The target is a Burkholderiaceae protein annotated as required for attachment to host cells; the sequence used may be a single domain of it. The site centres on a β-strand and the loop that follows it, bordered by a second strand and a helix.

Target sequence: MVEVTWLVVADGGRARVFRMPGLTLDLQEVEVLVNDEYTGTVLTEKDREKFAKRVATYLDEGRLHQLYNRLRLAMESKFLGMVRSNLSEEARRMIFEQISEDLLPLSTQEIQARLRK

Starting minibinder, 93 residues: PRSRLLEAMNRFRDDPTPETAEEVKALARSPEGRAYLKRPMGKKNEKRILRMLSSGDADGLASFLAEVFGYSDENARRAREALREVLAGEAEQ

In silico complex, binder last:
């Protein structure tokens, strides 16, 4: 069995999705998702909840197509809870690590260093 | 497989030049790129991107990409310059 990890770094406005192959932590960007209201006005709680559902739907689709078998989620705790509550049970079981912190300000290299074991 | 447009947007973020800007413009207008944009960006943002391209709004498009993909200040400036060059013939009054 080959481990394929997806890393999701997100807040209420955008989500960056990375694939993390095997034993190395070389991050490959596979997607970016953007809230419809991101560059308009200040995001409302309703806007954030709607976006959390989109992120969850994207992750559920990825699981259904077997694009990953492990999830690592990095987002602040309130938004993380919104995403988790909208995930299918099957995708939720794929979560092996949760980082309750907004990593979006970090570069890809900084994110890799943060996740190094 | 990854979207060709996403790859071009990442290349433009990493090295904003007229050449990488042209790749983003061409791919965003292609049928594949337009179909891709609707999914990750959503309908409102897809329409905004296409409107900025057709109207030649280089500064608006550069600002949008810089925020979404997290450009450095230097590369945000370079992106504006590159898009102004590539979109110079697109604007109507």

All complexes described here are modelled, and the outcomes drawn from them are predictions, not measurements. The central strand of the site runs from target Glu29 to Val34, and the loop from Asn35 to Thr39. The binder meets them mainly through helices 1, 3, 4 and 5. Each variant carries one binder substitution and is compared with the baseline, the best design so far, which is replaced only where stated.

## Variant 1: K43N

K43N, in helix 4, has a strongly negative predicted effect. Binder Lys43 only grazes target Asp36, yet with asparagine the model finds no reliable placement for the binder. So slight a contact does not explain the loss, although positive charge near the acidic loop may matter.

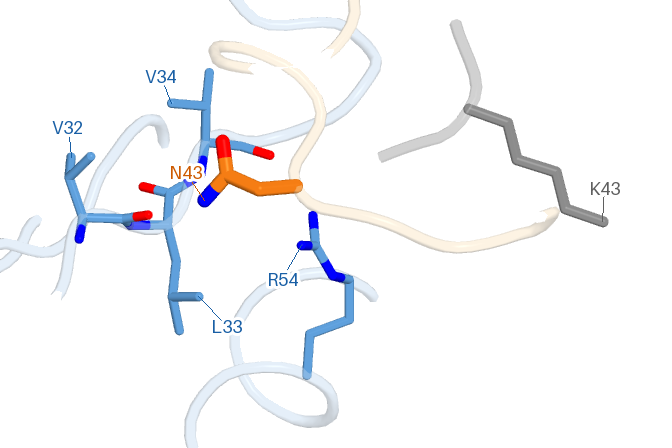
K43N laid onto the baseline pose near target Val32, Leu33, Val34 and Arg54, with the old side chain gray, the new one orange and target residues blue. The close-ups each come from a single predicted structure, whose polar contacts are dashed; some don't hold up in repeat predictions, and the text doesn't count them.

## Variant 2: K44V

With K44V, also in helix 4, the modelled interface deteriorates sharply. Binder Lys44 lies against target Asp36 and Glu37 and forms a salt bridge with the latter. Valine is short and uncharged, and losing that pairing plausibly explains why the complex becomes uncertain.

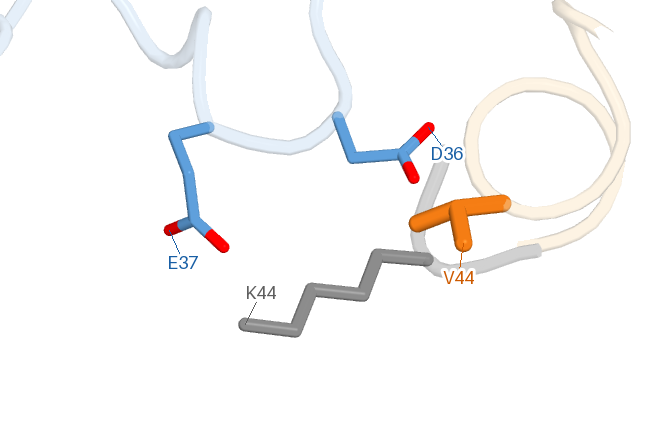
K44V beside target Asp36 and Glu37.

## Variant 3: M41V

M41V, in helix 3, is predicted to be harmful. Binder Met41 makes a hydrophobic contact with target Val34, whereas the variant has no well-defined binding mode. The shorter, β-branched valine may fit this space poorly.

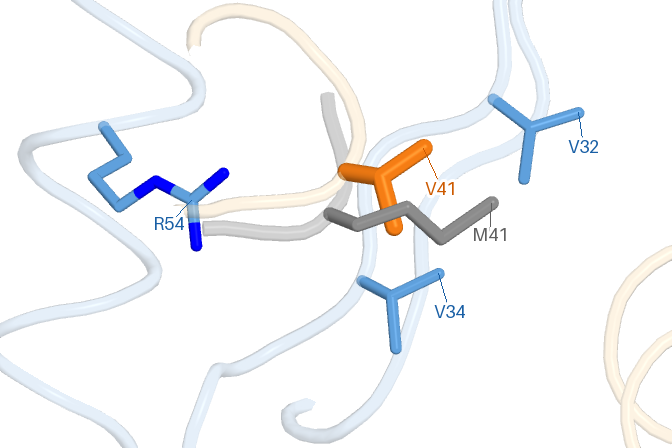
M41V with target Val32, Val34 and Arg54.

## Variant 4: P40R

P40R, in helix 3, improves the modelled interface and enters the baseline. Binder Pro40 rests on target Leu33, while its backbone hydrogen-bonds to target Arg54 and the Val34 backbone. Arginine keeps those bonds and trades Leu33 for target Glu31 and Tyr58. Its new salt bridge with Glu31 is a likely source of the gain.

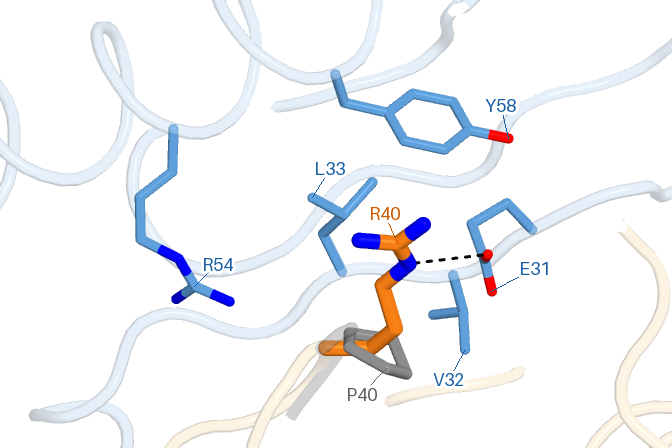
P40R among target Glu31, Leu33, Arg54 and Tyr58.

## Variant 5: M41L

The predicted effect of M41L is strongly negative. Binder Met41 contacts target Val34, but the leucine variant cannot be placed with confidence. Since leucine and valine are both nonpolar, hydrophobicity alone appears insufficient here, and shape or reach probably matters.

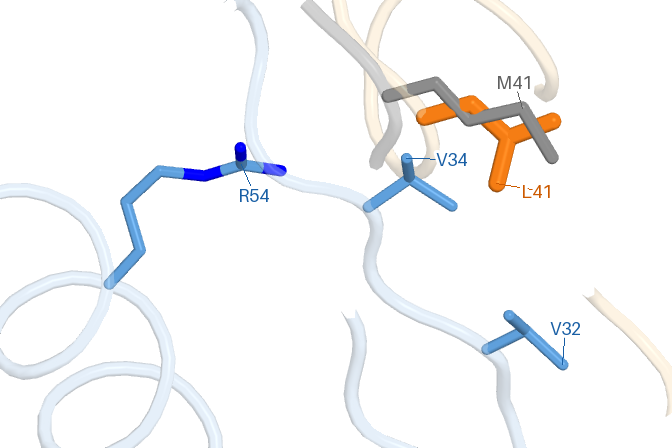
M41L with target Val32, Val34 and Arg54.

## Variant 6: L6N

L6N, in helix 1, makes the design far less likely to bind, by the model. In the current baseline, binder Leu6 sits against target Glu31; with asparagine, no dependable complex emerges. A small polar amide may be a poor replacement for leucine's packing against the strand.

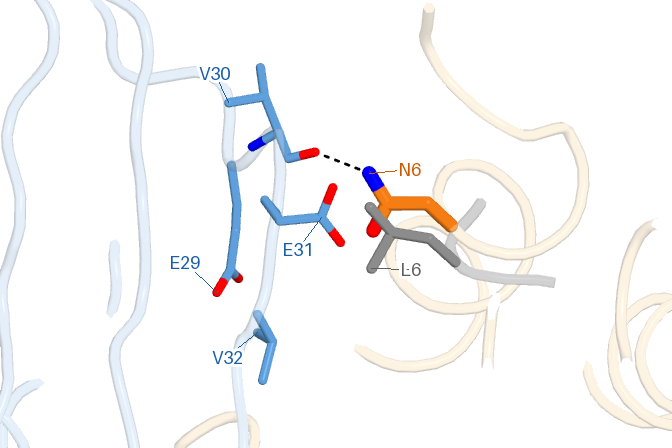
L6N beside target Glu29, Val30, Glu31 and Val32.

## Variant 7: P1M

P1M is predicted to be harmless, but offers no gain and is not kept. Binder Pro1, at the N-terminus, only brushes target Leu67, and methionine makes no lasting contact. The position seems peripheral to the interface.

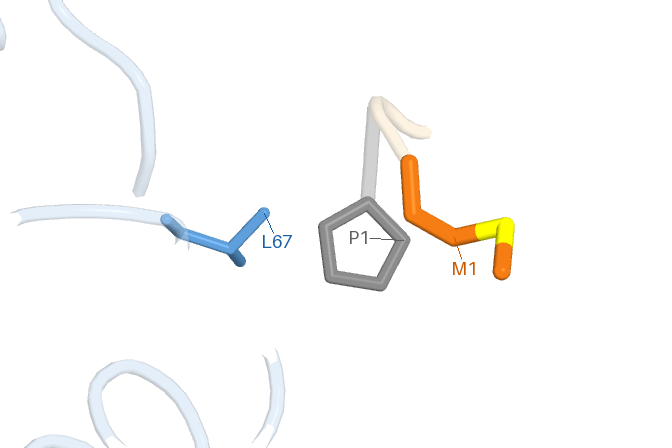
P1M near target Leu67.

## Variant 8: G70P

G70P, in the loop after helix 5, has a negative predicted effect. Binder Gly70 has no consistent partner, whereas proline meets target Arg16, Leu106 and Ser107. The added contacts bring no net benefit, perhaps because the rigid ring restricts a backbone that relies on glycine's flexibility.

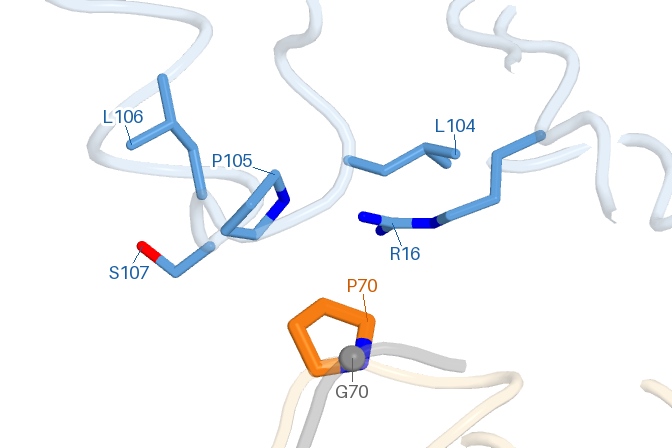
G70P near target Arg16, Leu106 and Ser107.

## Variant 9: F64D

The modelled interface deteriorates with F64D, in helix 5. Although binder Phe64 touches target Thr39 in the starting design, neither it nor aspartate holds a stable target contact at this stage. Contacts therefore do not explain the result; replacing an aromatic ring with a charge may disturb the binder's own packing.

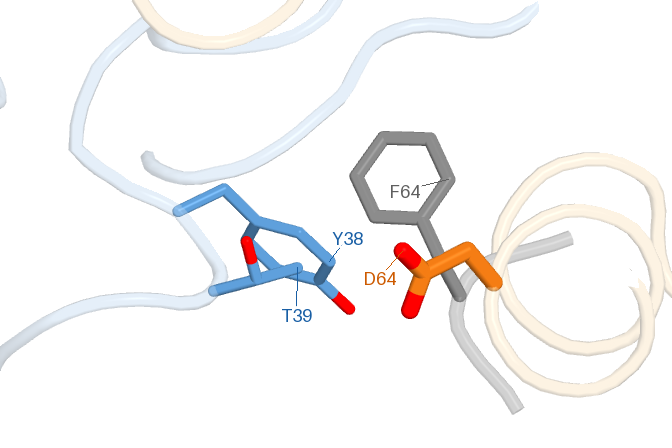
F64D near target Tyr38 and Thr39.

## Variant 10: G70D

G70D is predicted to be very harmful. Binder Gly70 has no persistent target contact to lose, yet aspartate leaves the binder's placement unresolved. Together with G70P, this suggests that the loop needs glycine's small size or backbone freedom.

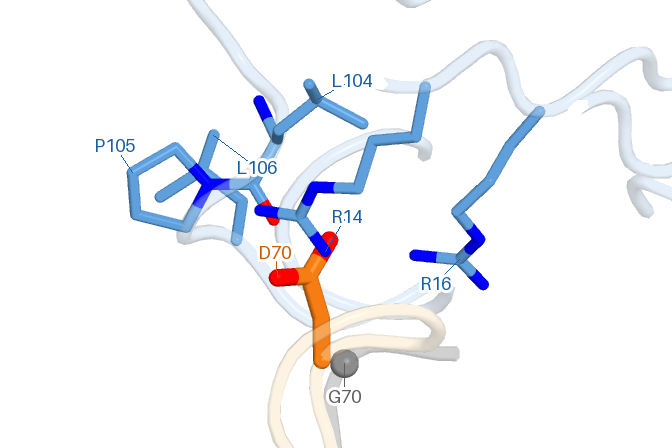
G70D laid onto the baseline pose near target Arg14, Arg16 and Leu106.

## Variant 11: N45A

By the model, N45A in helix 4 makes binding less likely. Binder Asn45 hydrogen-bonds to the backbone of target Asn35, which a methyl side chain cannot do. Alanine merely skims target Asp36, and binder Lys44 also loses its packing against target Glu37, suggesting that the asparagine helps align helix 4 with the loop.

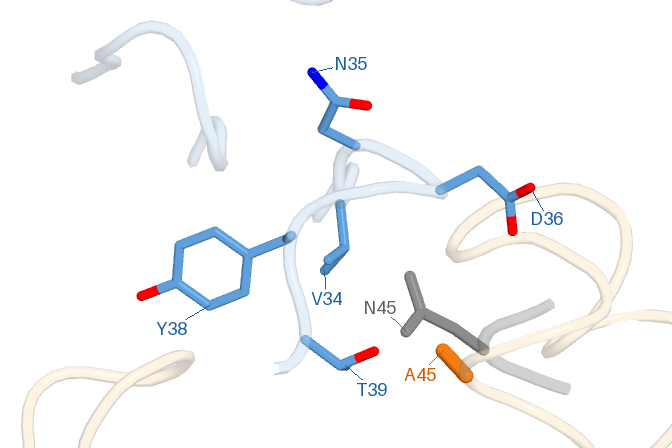
N45A beside target Asn35, Asp36 and Thr39.

## Variant 12: L6M

L6M causes a large deterioration in the modelled interface. Binder Leu6 contacts target Glu31, while methionine extends over Glu29, Glu31 and Val32. This wider contact does not account for the outcome. With asparagine also disfavoured, the position may depend on leucine's particular shape.

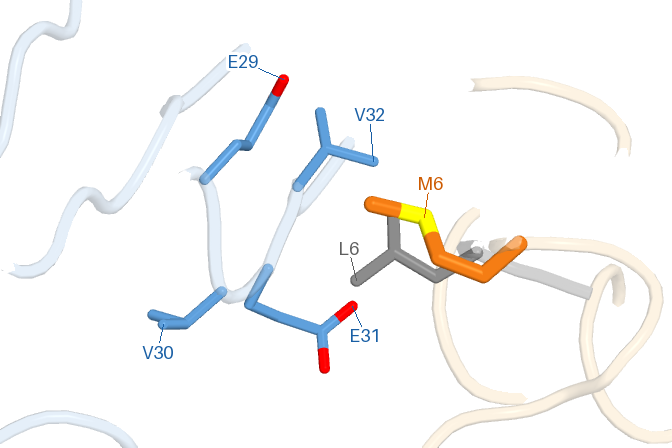
L6M beside target Glu29, Val30, Glu31 and Val32.

## Variant 13: P1A

P1A leaves the prediction essentially unchanged and is not carried forward. The glancing contact of binder Pro1 with target Leu67 disappears, and alanine finds no steady partner. As with methionine, that contact appears dispensable.

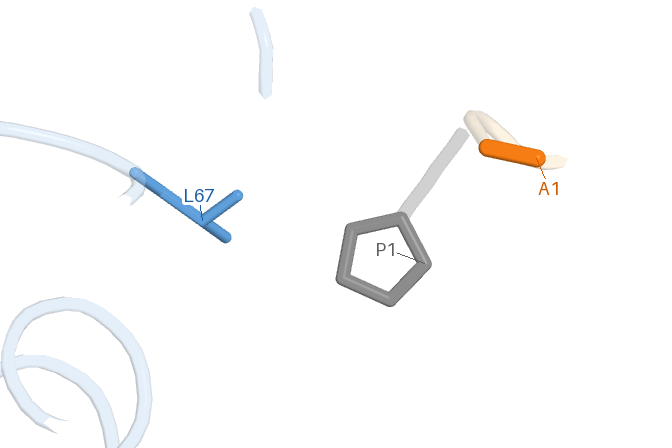
P1A near target Leu67.

## Variant 14: M41F

M41F is predicted to be helpful and joins P40R in the baseline. Where binder Met41 reaches target Val34, phenylalanine covers both Val32 and Val34. A broad, flat ring probably fills this nonpolar patch in a way that valine and leucine cannot.

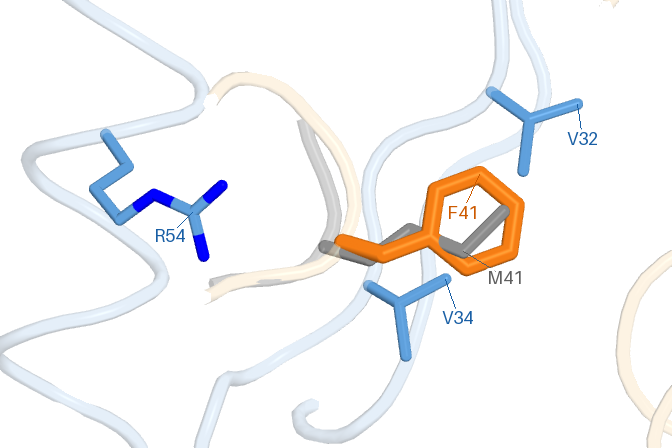
M41F with target Val32, Val34 and Arg54.

## Variant 15: V68R

For V68R, in helix 5, the predicted effect is strongly negative. Binder Val68 nestles against target Val34 and Tyr38, and the arginine variant yields no trustworthy complex. A long, charged side chain is presumably hard to accommodate on this hydrophobic surface.

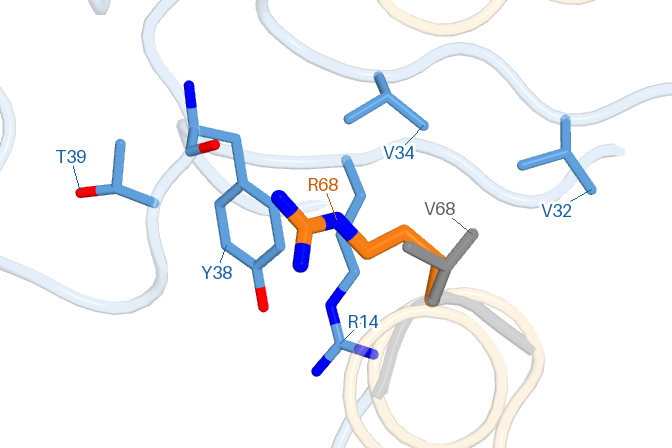
V68R laid onto the baseline pose near target Arg14, Val34 and Tyr38.

## Variant 16: N10L

N10L, in helix 1, has a positive predicted effect and is added to the baseline. Binder Asn10 scarcely reaches target Glu29, whereas leucine packs against it, probably along its aliphatic portion. The backbone of binder Val68 also regains a hydrogen bond to target Arg14 seen in the starting design, so the benefit may include better overall seating.

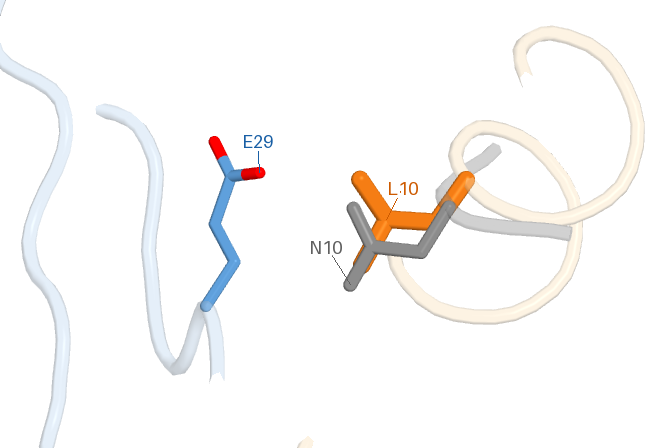
N10L beside target Glu29.

## Variant 17: N45A

N45A, now in a background containing M41F and N10L, is again predicted to be harmful. The hydrogen bond from binder Asn45 to the target Asn35 backbone is lost, leaving alanine in marginal contact with target Thr39. The same result in two backgrounds supports a role for this bond.

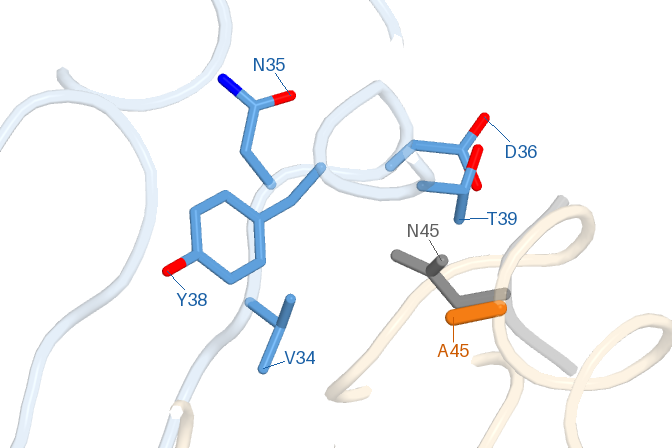
N45A with target Asn35, Asp36 and Thr39.

## Variant 18: R48K

R48K, in helix 4, is about neutral in the model and is not adopted. Binder Arg48 leans on target Thr39, which lysine touches only lightly. Either this packing contributes little, or another long, positive side chain is an adequate replacement.

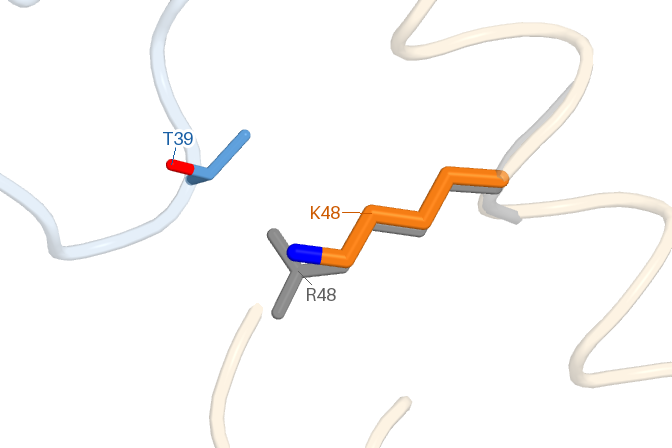
R48K beside target Thr39.

## Variant 19: R40L

With R40L, the modelled interface deteriorates. Leucine keeps the backbone hydrogen bonds of binder Arg40 and lies against target Glu31 and Leu33, but loses the Glu31 salt bridge and the contact with target Tyr58. Proline lacks both as well, which suggests that they underlie arginine's advantage.

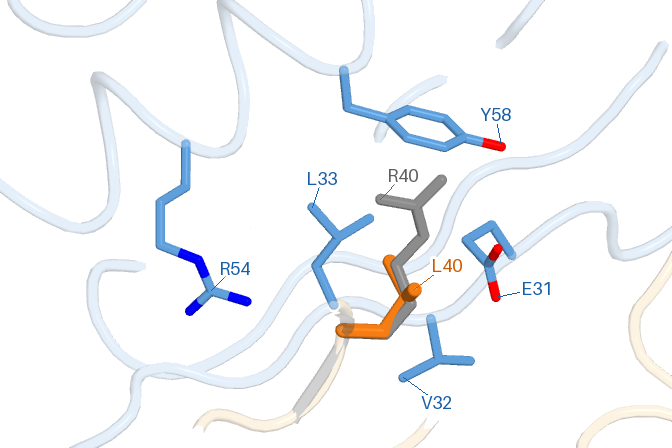
R40L among target Glu31, Leu33, Arg54 and Tyr58.

## Final design and target preferences

The best design combines N10L, P40R and M41F. Its interface is modelled with confidence, and it is predicted to be far more likely to bind than the starting design.

Final sequence: PRSRLLEAMLRFRDDPTPETAEEVKALARSPEGRAYLKRRFGKKNEKRILRMLSSGDADGLASFLAEVFGYSDENARRAREALREVLAGEAEQ

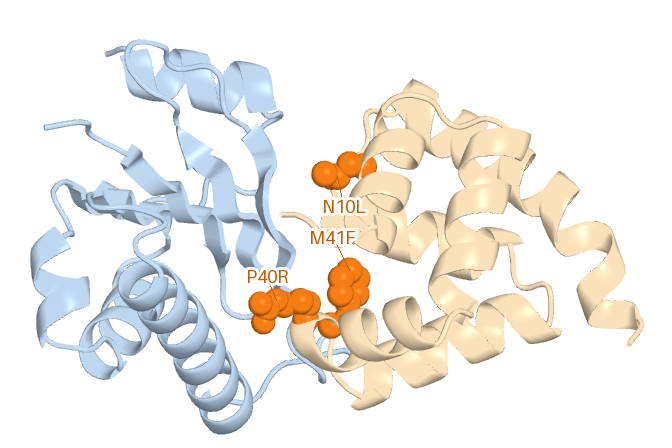
The final complex, with the target pale blue, the binder pale orange and the side chains introduced by N10L, P40R and M41F as orange spheres.

The predictions favour a binder that covers the strand's valines with well-fitted nonpolar groups and pairs the surrounding acids with positive side chains. Binder Phe41 and Val68 cover target Val34, and binder Phe69 covers target Val32, which Phe41 no longer clearly contacts in the final model. Leucines at binder positions 6 and 10 lie against target Glu31 and Glu29, respectively.

Among polar residues, the model prefers binder Arg40 opposite target Glu31, Lys44 opposite Glu37, Lys43 near Asp36, and Asn45 bonded to the Asn35 backbone. Binder Arg13 forms a salt bridge with target Glu29 and binder Tyr36 hydrogen-bonds to target Glu31, though these, like Phe69, are untested by substitution. Binder positions 1 and 48 tolerate the changes tried.

On the binder, the predictions argue against removing the charges at 40, 43 and 44 or the amide at 45. They also disfavour valine or leucine at 41, asparagine or methionine at 6, aspartate at 64, arginine at 68, and proline or aspartate in place of Gly70. As L6M and G70P show, touching more of the target does not by itself improve predicted binding.